Side-chain recognition between a nanobody and a DUF4926 protein

The target, a DUF4926 domain-containing protein from Desulfoluna (possibly one domain of it): MGCIERYFKLRRGDIVFVKYTFEALDNLLVVTTVNRDRDIIVLRIAPGCEDEVERVLESFEGTVCLEEIEAPDFHESR

The starting binder, a 119-residue nanobody: EVQLVESGGGLVQPGGSLRLSCAASGRTSSILLYGWFRQAPGQEREFVALINARSGVTDYSDSAKGRFTISRDNAKNTVYLQMNSLKPEDTGVYFCAAFVGSGPTKWYWGQGTQVTVSS

A model of the two together, with the target as the first chain:
Amino acid sequence: MGCIERYFKLRRGDIVFVKYTFEALDNLLVVTTVNRDRDIIVLRIAPGCEDEVERVLESFEGTVCLEEIEAPDFHESR
Amino acid sequence: EVQLVESGGGLVQPGGSLRLSCAASGRTSSILLYGWFRQAPGQEREFVALINARSGVTDYSDSAKGRFTISRDNAKNTVYLQMNSLKPEDTGVYFCAAFVGSGPTKWYWGQGTQVTVSS
Repeated sequence: MGCIERYFKLRRGDIVFVKYTFEALDNLLVVTTVNRDRDIIVLRIAPGCEDEVERVLESFEGTVCLEEIEAPDFHESR
Repeated sequence: EVQLVESGGGLVQPGGSLRLSCAASGRTSSILLYGWFRQAPGQEREFVALINARSGVTDYSDSAKGRFTISRDNAKNTVYLQMNSLKPEDTGVYFCAAFVGSGPTKWYWGQGTQVTVSS
């Protein structure tokens, strides 16, 4: 019943663009950088917002390369 | 629908300045963000600058920070990119972009204006 999380790898220079795009939609989701190389983000999506998020992701095609990945094992000591 | 028309590109010497303009038309009241991107031959399109159409908050790529300024005329549906201290590496086609939050939610793109920085 919690938020849906989707993880993406992208160029570091594209993060600002992607972050501002999703944040313009009234904060229905949160974009967070999840690694110290700053090339992986997570979208924490409210239930019911999945289709809107998908439309925005489709709008990046041809401009930003977003590679969806499985949730990383996020352990700095490892 | 949103239409974007860029202008102000041209040939300039290194160290020079140019001011790009982007006129928006159509469903302009629905625009949430404006942005500038650029593309050099053989390279991917690169983010340069953005501005929130409501708040006026701006952000820039590392290469643009300190040299370029994005701004918007509130009375017109026009966004600008002031480019100072131009370098040959800034050469490329500059695209205006606008993000609409409804019907449908997407980025719209202009056709671009050429900027060439060469001696």

The site comprised two helical stretches of the target, G13 to A24 and E52 to F60, and loop residues including R11, L25, T63 and V64. It offered hydrophobic side chains such as V16, F17, Y20 and F60 alongside charged and polar ones. The nanobody engaged it with all three CDR loops and part of its framework.

Residues are numbered sequentially along each chain, not by an antibody scheme. All structures and changes in binding were computed, not measured. Each step applied mutations to the running best, initially the starting binder.

1. L33->F/R54->N altered CDR1, where L33 lay against target Y20 and A24, and CDR2, where R54 grazed target D26. Our calculations indicated that the pair disfavored complex formation, and it was dropped. F33 kept the same partners, while N54 made no lasting contact. The ring apparently added little, and removing a positive charge near D26 may have cost some attraction.

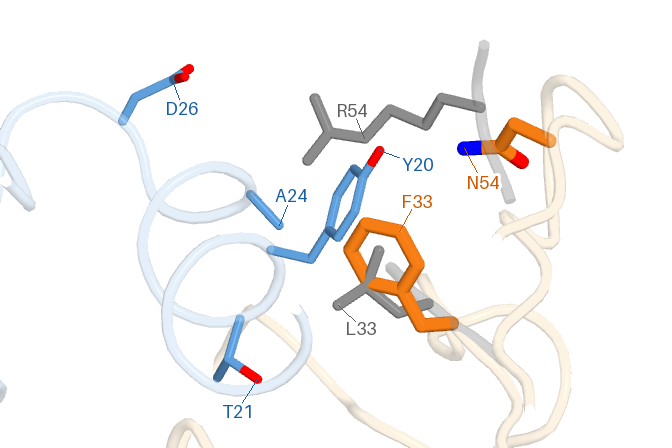
L33->F/R54->N near target Y20, T21, A24 and D26, with old side chains in gray, new ones in orange and target residues in blue. Dashes in these pictures mark polar contacts in a single prediction; some don't hold up in repeat predictions, and the text doesn't count them.

2. K106->Y/W107->L changed neighbors in CDR3. K106 only brushed target S59, whereas W107 packed against F17, T21 and F60 and hydrogen-bonded to T21. Predicted affinity stood above that of the running best, and both mutations were kept. Y106 lay against target E52, R55 and V56, hydrogen-bonded to E52 and made a backbone hydrogen bond with S59. L107 gave up T21 but fitted against F17, S59 and F60. Tyrosine's combination of a broad ring and a polar tip plausibly suited this partly charged helix, though the two contributions were not separated.

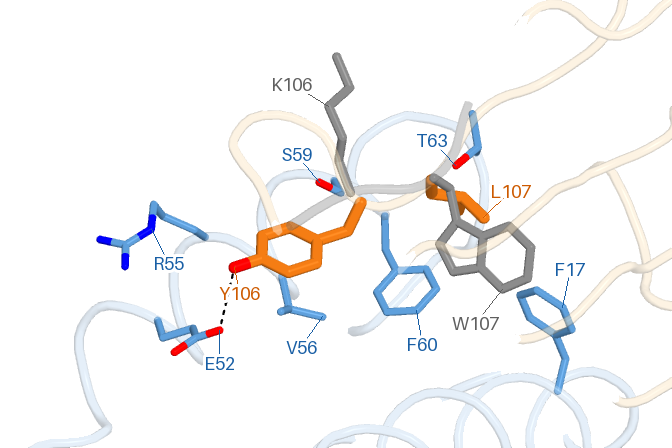
K106->Y/W107->L with target F17, E52, R55, V56, S59, F60 and T63.

3. G101->R/Y106->E put charges into CDR3, replacing a glycine that skimmed target L25 and E52 and the tyrosine on the E52 helix. The variant seemed, in the model, to bind less strongly than the running best and was set aside. R101 packed on L25 and formed a salt bridge with E52, but E106 retained only a light touch on S59. An exposed ion pair probably could not repay the loss of the tyrosine's packing and hydrogen bonds.

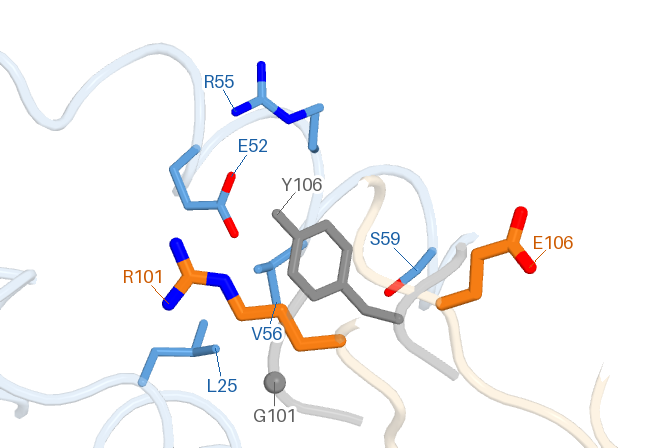
G101->R/Y106->E with target L25, E52, R55, V56 and S59.

4. G101->P/T105->I replaced the same glycine and a CDR3 threonine that just reached target S59. The variant's computed binding outperformed the running best, and both mutations were carried forward. Neither new residue made more than glancing contact, although binder Y106 now reached target L25 and a few packing contacts lapsed elsewhere. Direct contacts did not explain the gain; proline and a branched side chain may have steadied the loop in its bound shape.

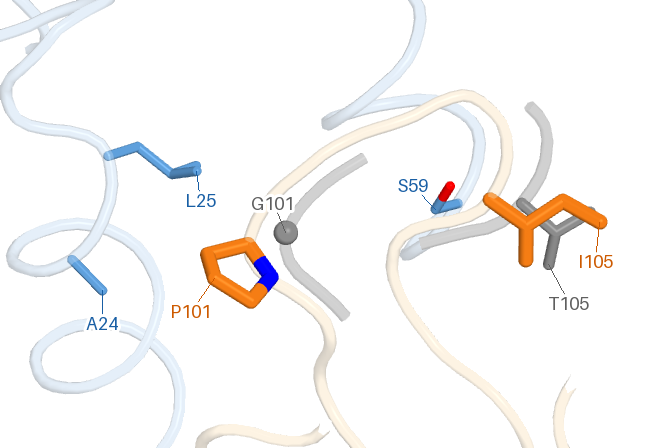
G101->P/T105->I with target A24, L25 and S59.

5. D59->Y/Y106->N exchanged two hydrogen-bonding residues. Binder D59, in CDR2, touched target V16 and Y20 and bonded to Y20, while Y106 spanned L25 and the E52 helix. In terms of predicted binding, the pair made the binder far inferior to the running best, and it was discarded. The pose shifted, and binder Y59 packed on Y20 without the hydrogen bond. N106 bonded to target R55 and touched S59, but was presumably too small to cover the tyrosine's surface.

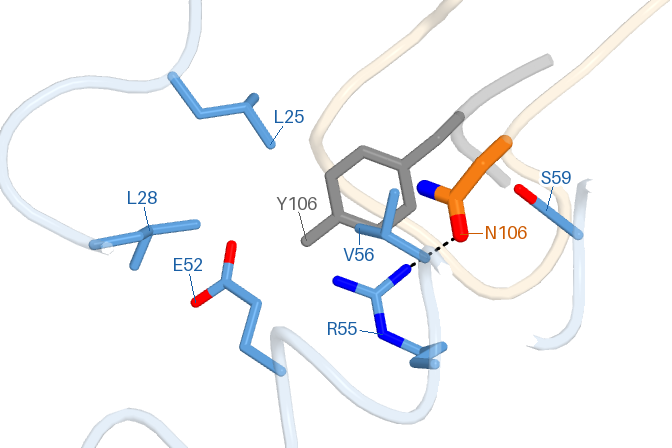
Y106->N with target L25, L28, E52, R55, V56 and S59.

6. T58->D/G103->L involved a CDR2 threonine with no lasting target contact and a CDR3 glycine at the fringe of target E52. Our calculations indicated that the pair strongly disfavored complex formation, so neither was retained. D58 stayed clear of the target, and L103 gained packing on R55. The contacts left the loss unexplained, though the loop may have needed glycine's backbone freedom.

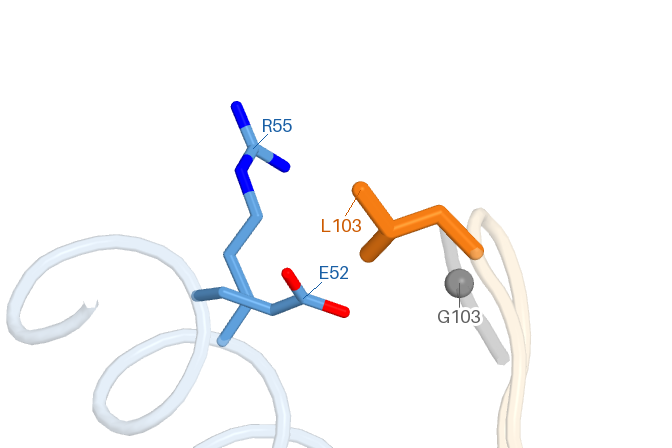
G103->L with target E52 and R55.

7. N52->I/V57->T modified CDR2, where N52 had no steady partner and V57 grazed target Y20. Modelled affinity stood above that of the running best, and the variant took its place. I52 packed against Y20, T57 remained peripheral, and binder L33 regained contact with target F17. A hydrophobic side chain against the Y20 ring was the likeliest benefit, although T57 may have contributed.

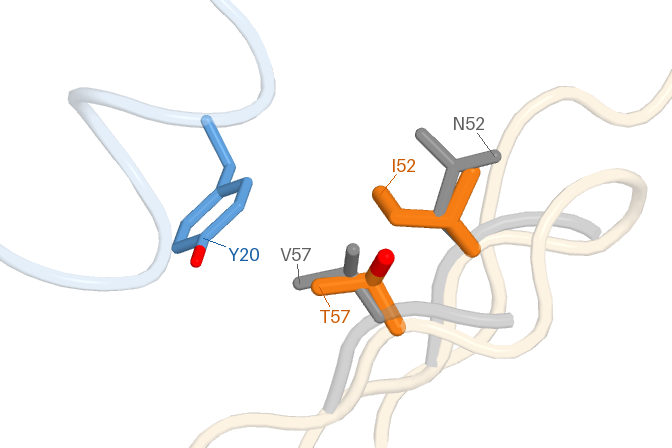
N52->I/V57->T with target Y20.

8. D59->E/L107->S lengthened the binder aspartate bonded to target Y20 and shortened the leucine lying on F17, S59 and F60. The variant appeared, by prediction, to bind far less strongly than the running best and was dropped. E59 preserved the aspartate's contacts, hydrogen bond included, but S107 only brushed target S59, and binder L33 came away from F17 and Y20. A small polar residue probably left the two target phenylalanines poorly covered.

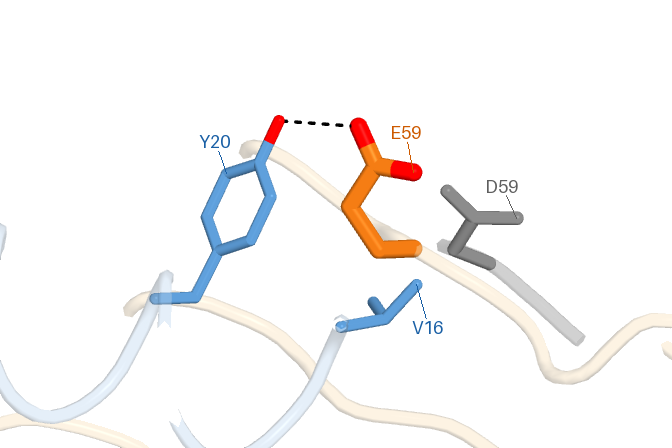
D59->E with target V16 and Y20.

9. L32->K/L50->F changed a CDR1 leucine marginally touching target A24 and a CDR2 leucine seated on V16, F17 and Y20. The variant's predicted binding fell far short of the running best, which was retained. K32 stayed marginal and F50 kept the leucine's partners, but binder D59 lost both its packing and its hydrogen bond with Y20, and L107 left F17. The larger ring may have crowded its neighbors off the helix.

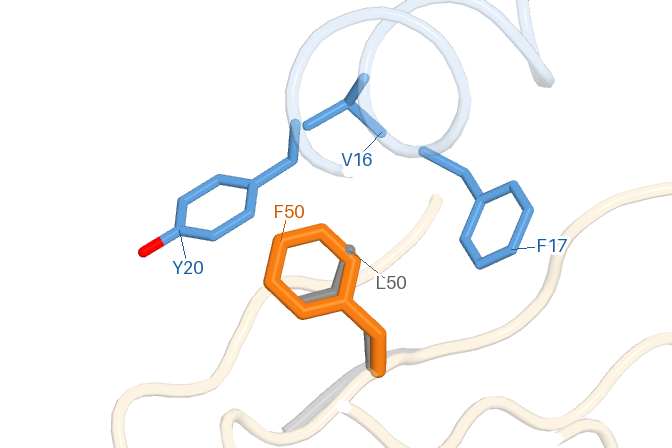
L50->F with target V16, F17 and Y20.

10. L50->Y/Y106->F placed a tyrosine on target V16, F17 and Y20 and removed the hydroxyl from the binder residue bonded to target E52. In terms of binding, the pair was predicted to leave the binder far inferior to the running best, and it was not kept. No reliable pose emerged, so new contacts could not be assigned. Crowding at position 50, loss of the hydroxyl, or both could have been responsible.

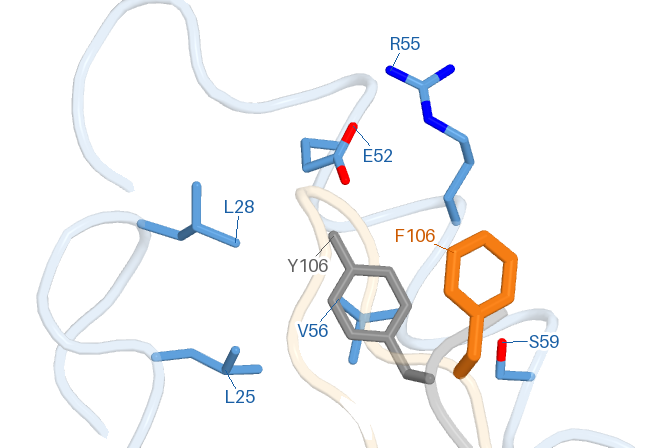
Y106->F, with the variant laid onto the earlier design's pose, near target L25, L28, E52, R55, V56 and S59.

11. D59->N/I105->L neutralized the binder aspartate on target V16 and Y20 and moved the branch of the isoleucine skimming target S59. Our calculations indicated that these conservative mutations disfavored complex formation, and both were dropped. N59 still bonded to Y20 but no longer packed on it; L105 remained peripheral, and binder Y106 lost L25. Keeping the hydrogen bond was evidently not enough, perhaps because the surrounding packing loosened.

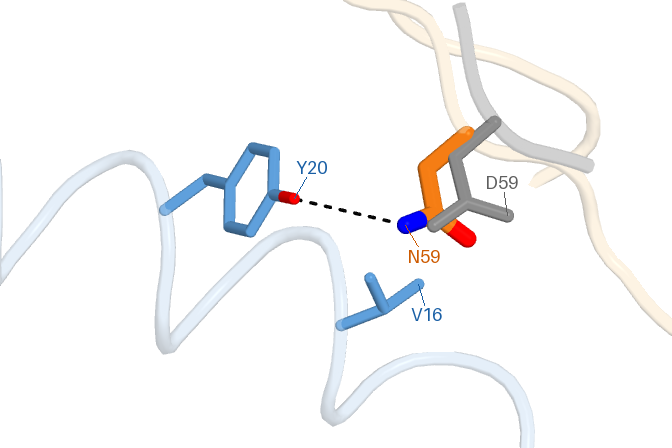
D59->N with target V16 and Y20.

12. Y106->F/L107->Y removed the hydroxyl from the binder tyrosine bonded to target E52 and enlarged the leucine on F17, S59 and F60. Computed affinity stood far below that of the running best, and the pair was discarded. Y107 packed on F17 and F60 and bonded to T21, much as the original tryptophan had, but F106 touched only S59. The hydroxyl may have anchored the ring along the helix, or the bulkier neighbor may have displaced it.

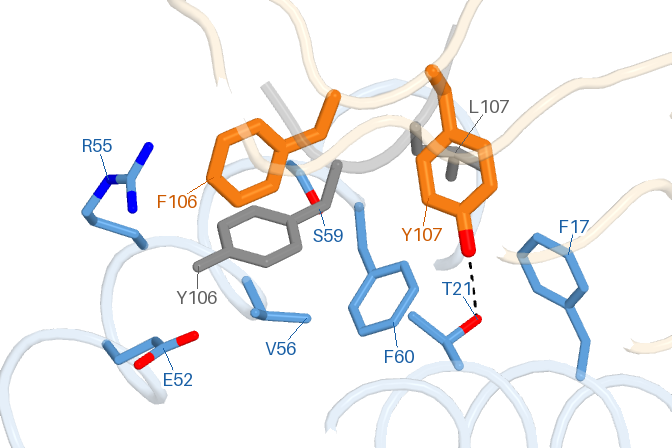
Y106->F/L107->Y with target F17, T21, E52, R55, V56, S59 and F60.

13. F99->L/L107->P altered two CDR3 residues that shared target F60, with F99 also covering T21 and L25, and L107 covering F17 and S59. The calculations suggested that the variant bound far less strongly than the running best, and it was set aside. It could not be placed on the target with confidence. Both mutations reduced hydrophobic bulk, and proline may also have distorted the backbone beside binder Y106.

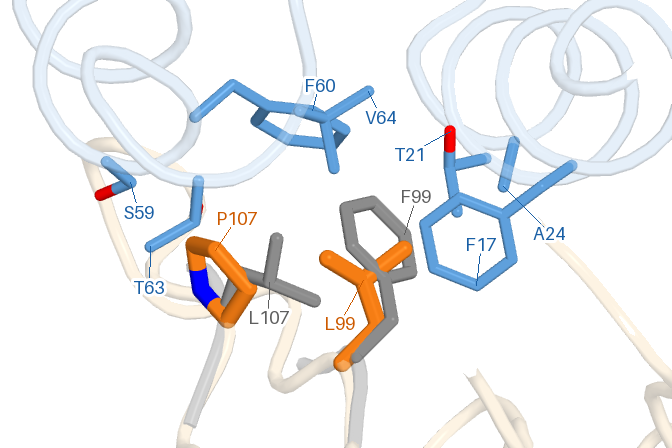
F99->L/L107->P, with the variant laid onto the earlier design's pose, near target F17, T21, A24, S59, F60, T63 and V64.

14. P101->I/I105->L replaced CDR3 residues in light contact with the target, P101 at A24 and L25 and I105 at S59. The variant's modelled binding underperformed the running best by a wide margin, and it was dropped. Both new side chains packed on target L25, and L105 also reached V56. However, framework F37 lost target V64, and F47 lost its packing and backbone hydrogen bond with D14. The local gains may have come at the expense of the framework's seating.

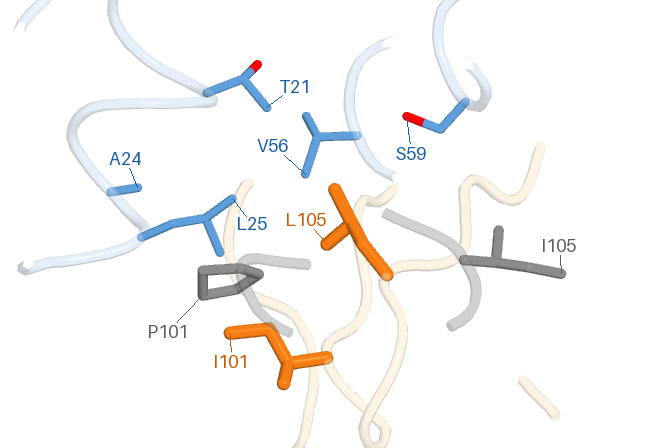
P101->I/I105->L with target T21, A24, L25, V56 and S59.

15. F99->W/P104->R enlarged the binder ring on target T21, L25 and F60 and replaced a CDR3 proline that grazed R55 and S59. In terms of predicted binding, the pair made the binder far inferior to the running best, and neither mutation was kept. The model gave no dependable pose. Tryptophan may have been too large, while arginine removed a backbone restraint and brought a like charge near target R55.

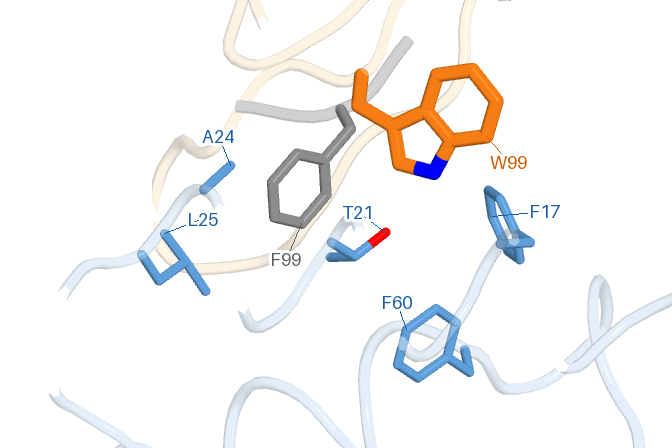
F99->W with target F17, T21, A24, L25 and F60.

16. F99->L/Y106->H shrank the binder residues on target T21, L25 and F60 and along the E52 helix. Our calculations indicated that the pair strongly disfavored complex formation, and the running best stood. L99 retained only T21, and H106 had no lasting contact. Binder I105 picked up L25 and V56, but framework W109 lost its hydrogen bond to T63 and its packing on V64. The smaller side chains probably lacked the reach of the originals.

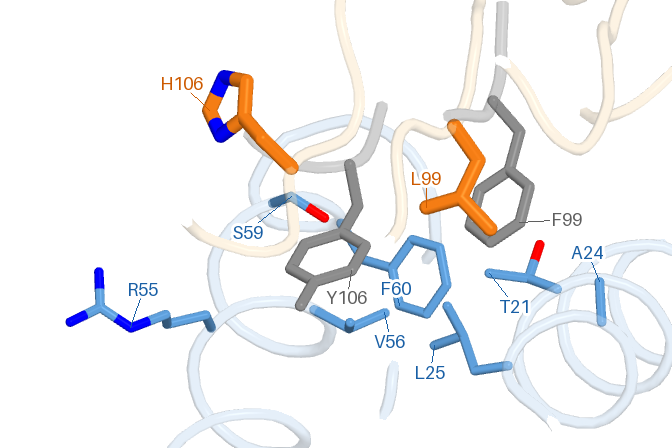
F99->L/Y106->H with target T21, A24, L25, R55, V56, S59 and F60.

17. F99->Y/G103->E added a hydroxyl to the binder ring on target T21, L25 and F60 and a charge to the glycine position near target E52. Predicted affinity stood far below that of the running best, and the pair was dropped. Y99 lost F60, E103 found no steady partner, and framework F37 and F47 came away from V64 and D14, respectively. The hydroxyl may have fitted poorly among nonpolar residues, and glutamate may have constrained the loop or been repelled by E52.

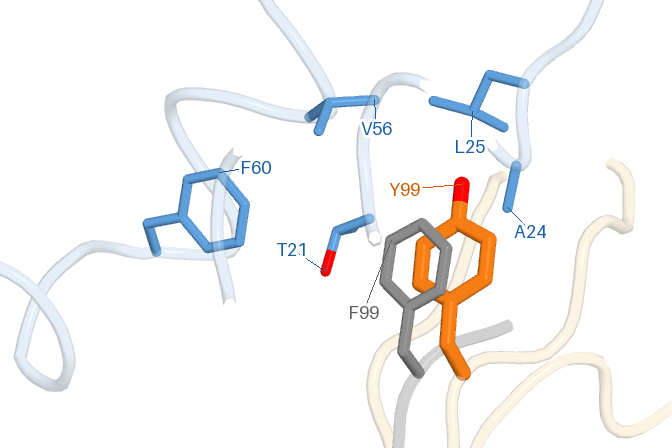
F99->Y with target T21, A24, L25, V56 and F60.

The best design overall came from step 7 and carried N52->I/V57->T/G101->P/T105->I/K106->Y/W107->L. It was predicted to bind far better than the starting nanobody, with a confidently modelled interface.

Its sequence: EVQLVESGGGLVQPGGSLRLSCAASGRTSSILLYGWFRQAPGQEREFVALIIARSGTTDYSDSAKGRFTISRDNAKNTVYLQMNSLKPEDTGVYFCAAFVPSGPIYLYWGQGTQVTVSS

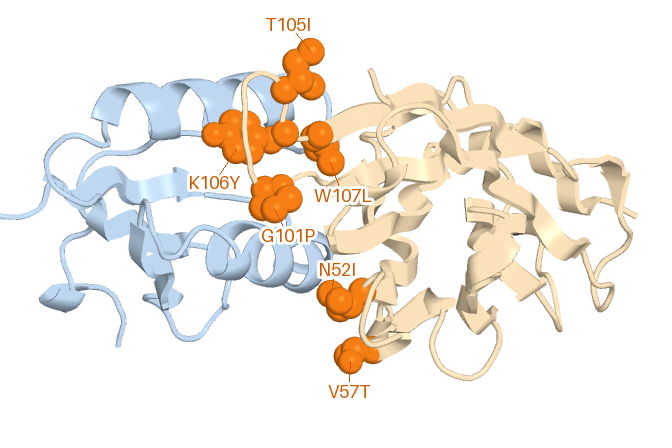
The final complex, with the target in pale blue, the binder in pale orange and side chains that differ from the start as orange spheres.

Because mutations came in pairs, preferences at single positions remain inferences. On the target's V16, F17 and Y20 face, the predictions favored aliphatic side chains at binder L33, L50 and I52, with D59 both packing on and bonding to Y20. In CDR3, they favored phenylalanine at 99 against target T21, L25 and F60, and leucine at 107 against F17, S59 and F60. At 106 they favored tyrosine, whose ring could cover L25, R55 and V56 while its hydroxyl reached E52. P101, G103, P104 and I105 touched little and may have served mainly to shape the loop.

The favored design also kept its framework seated, with binder F37 on target F17 and V64, E46 in a salt bridge with R11, F47 on D14, V16 and F17, and W109 bonded to T63. The predictions argued against aromatic rings at binder position 50, serine or proline at 107, the tested replacements for D59, G103, F99 and Y106, and extra local contacts gained while the framework lost its hold.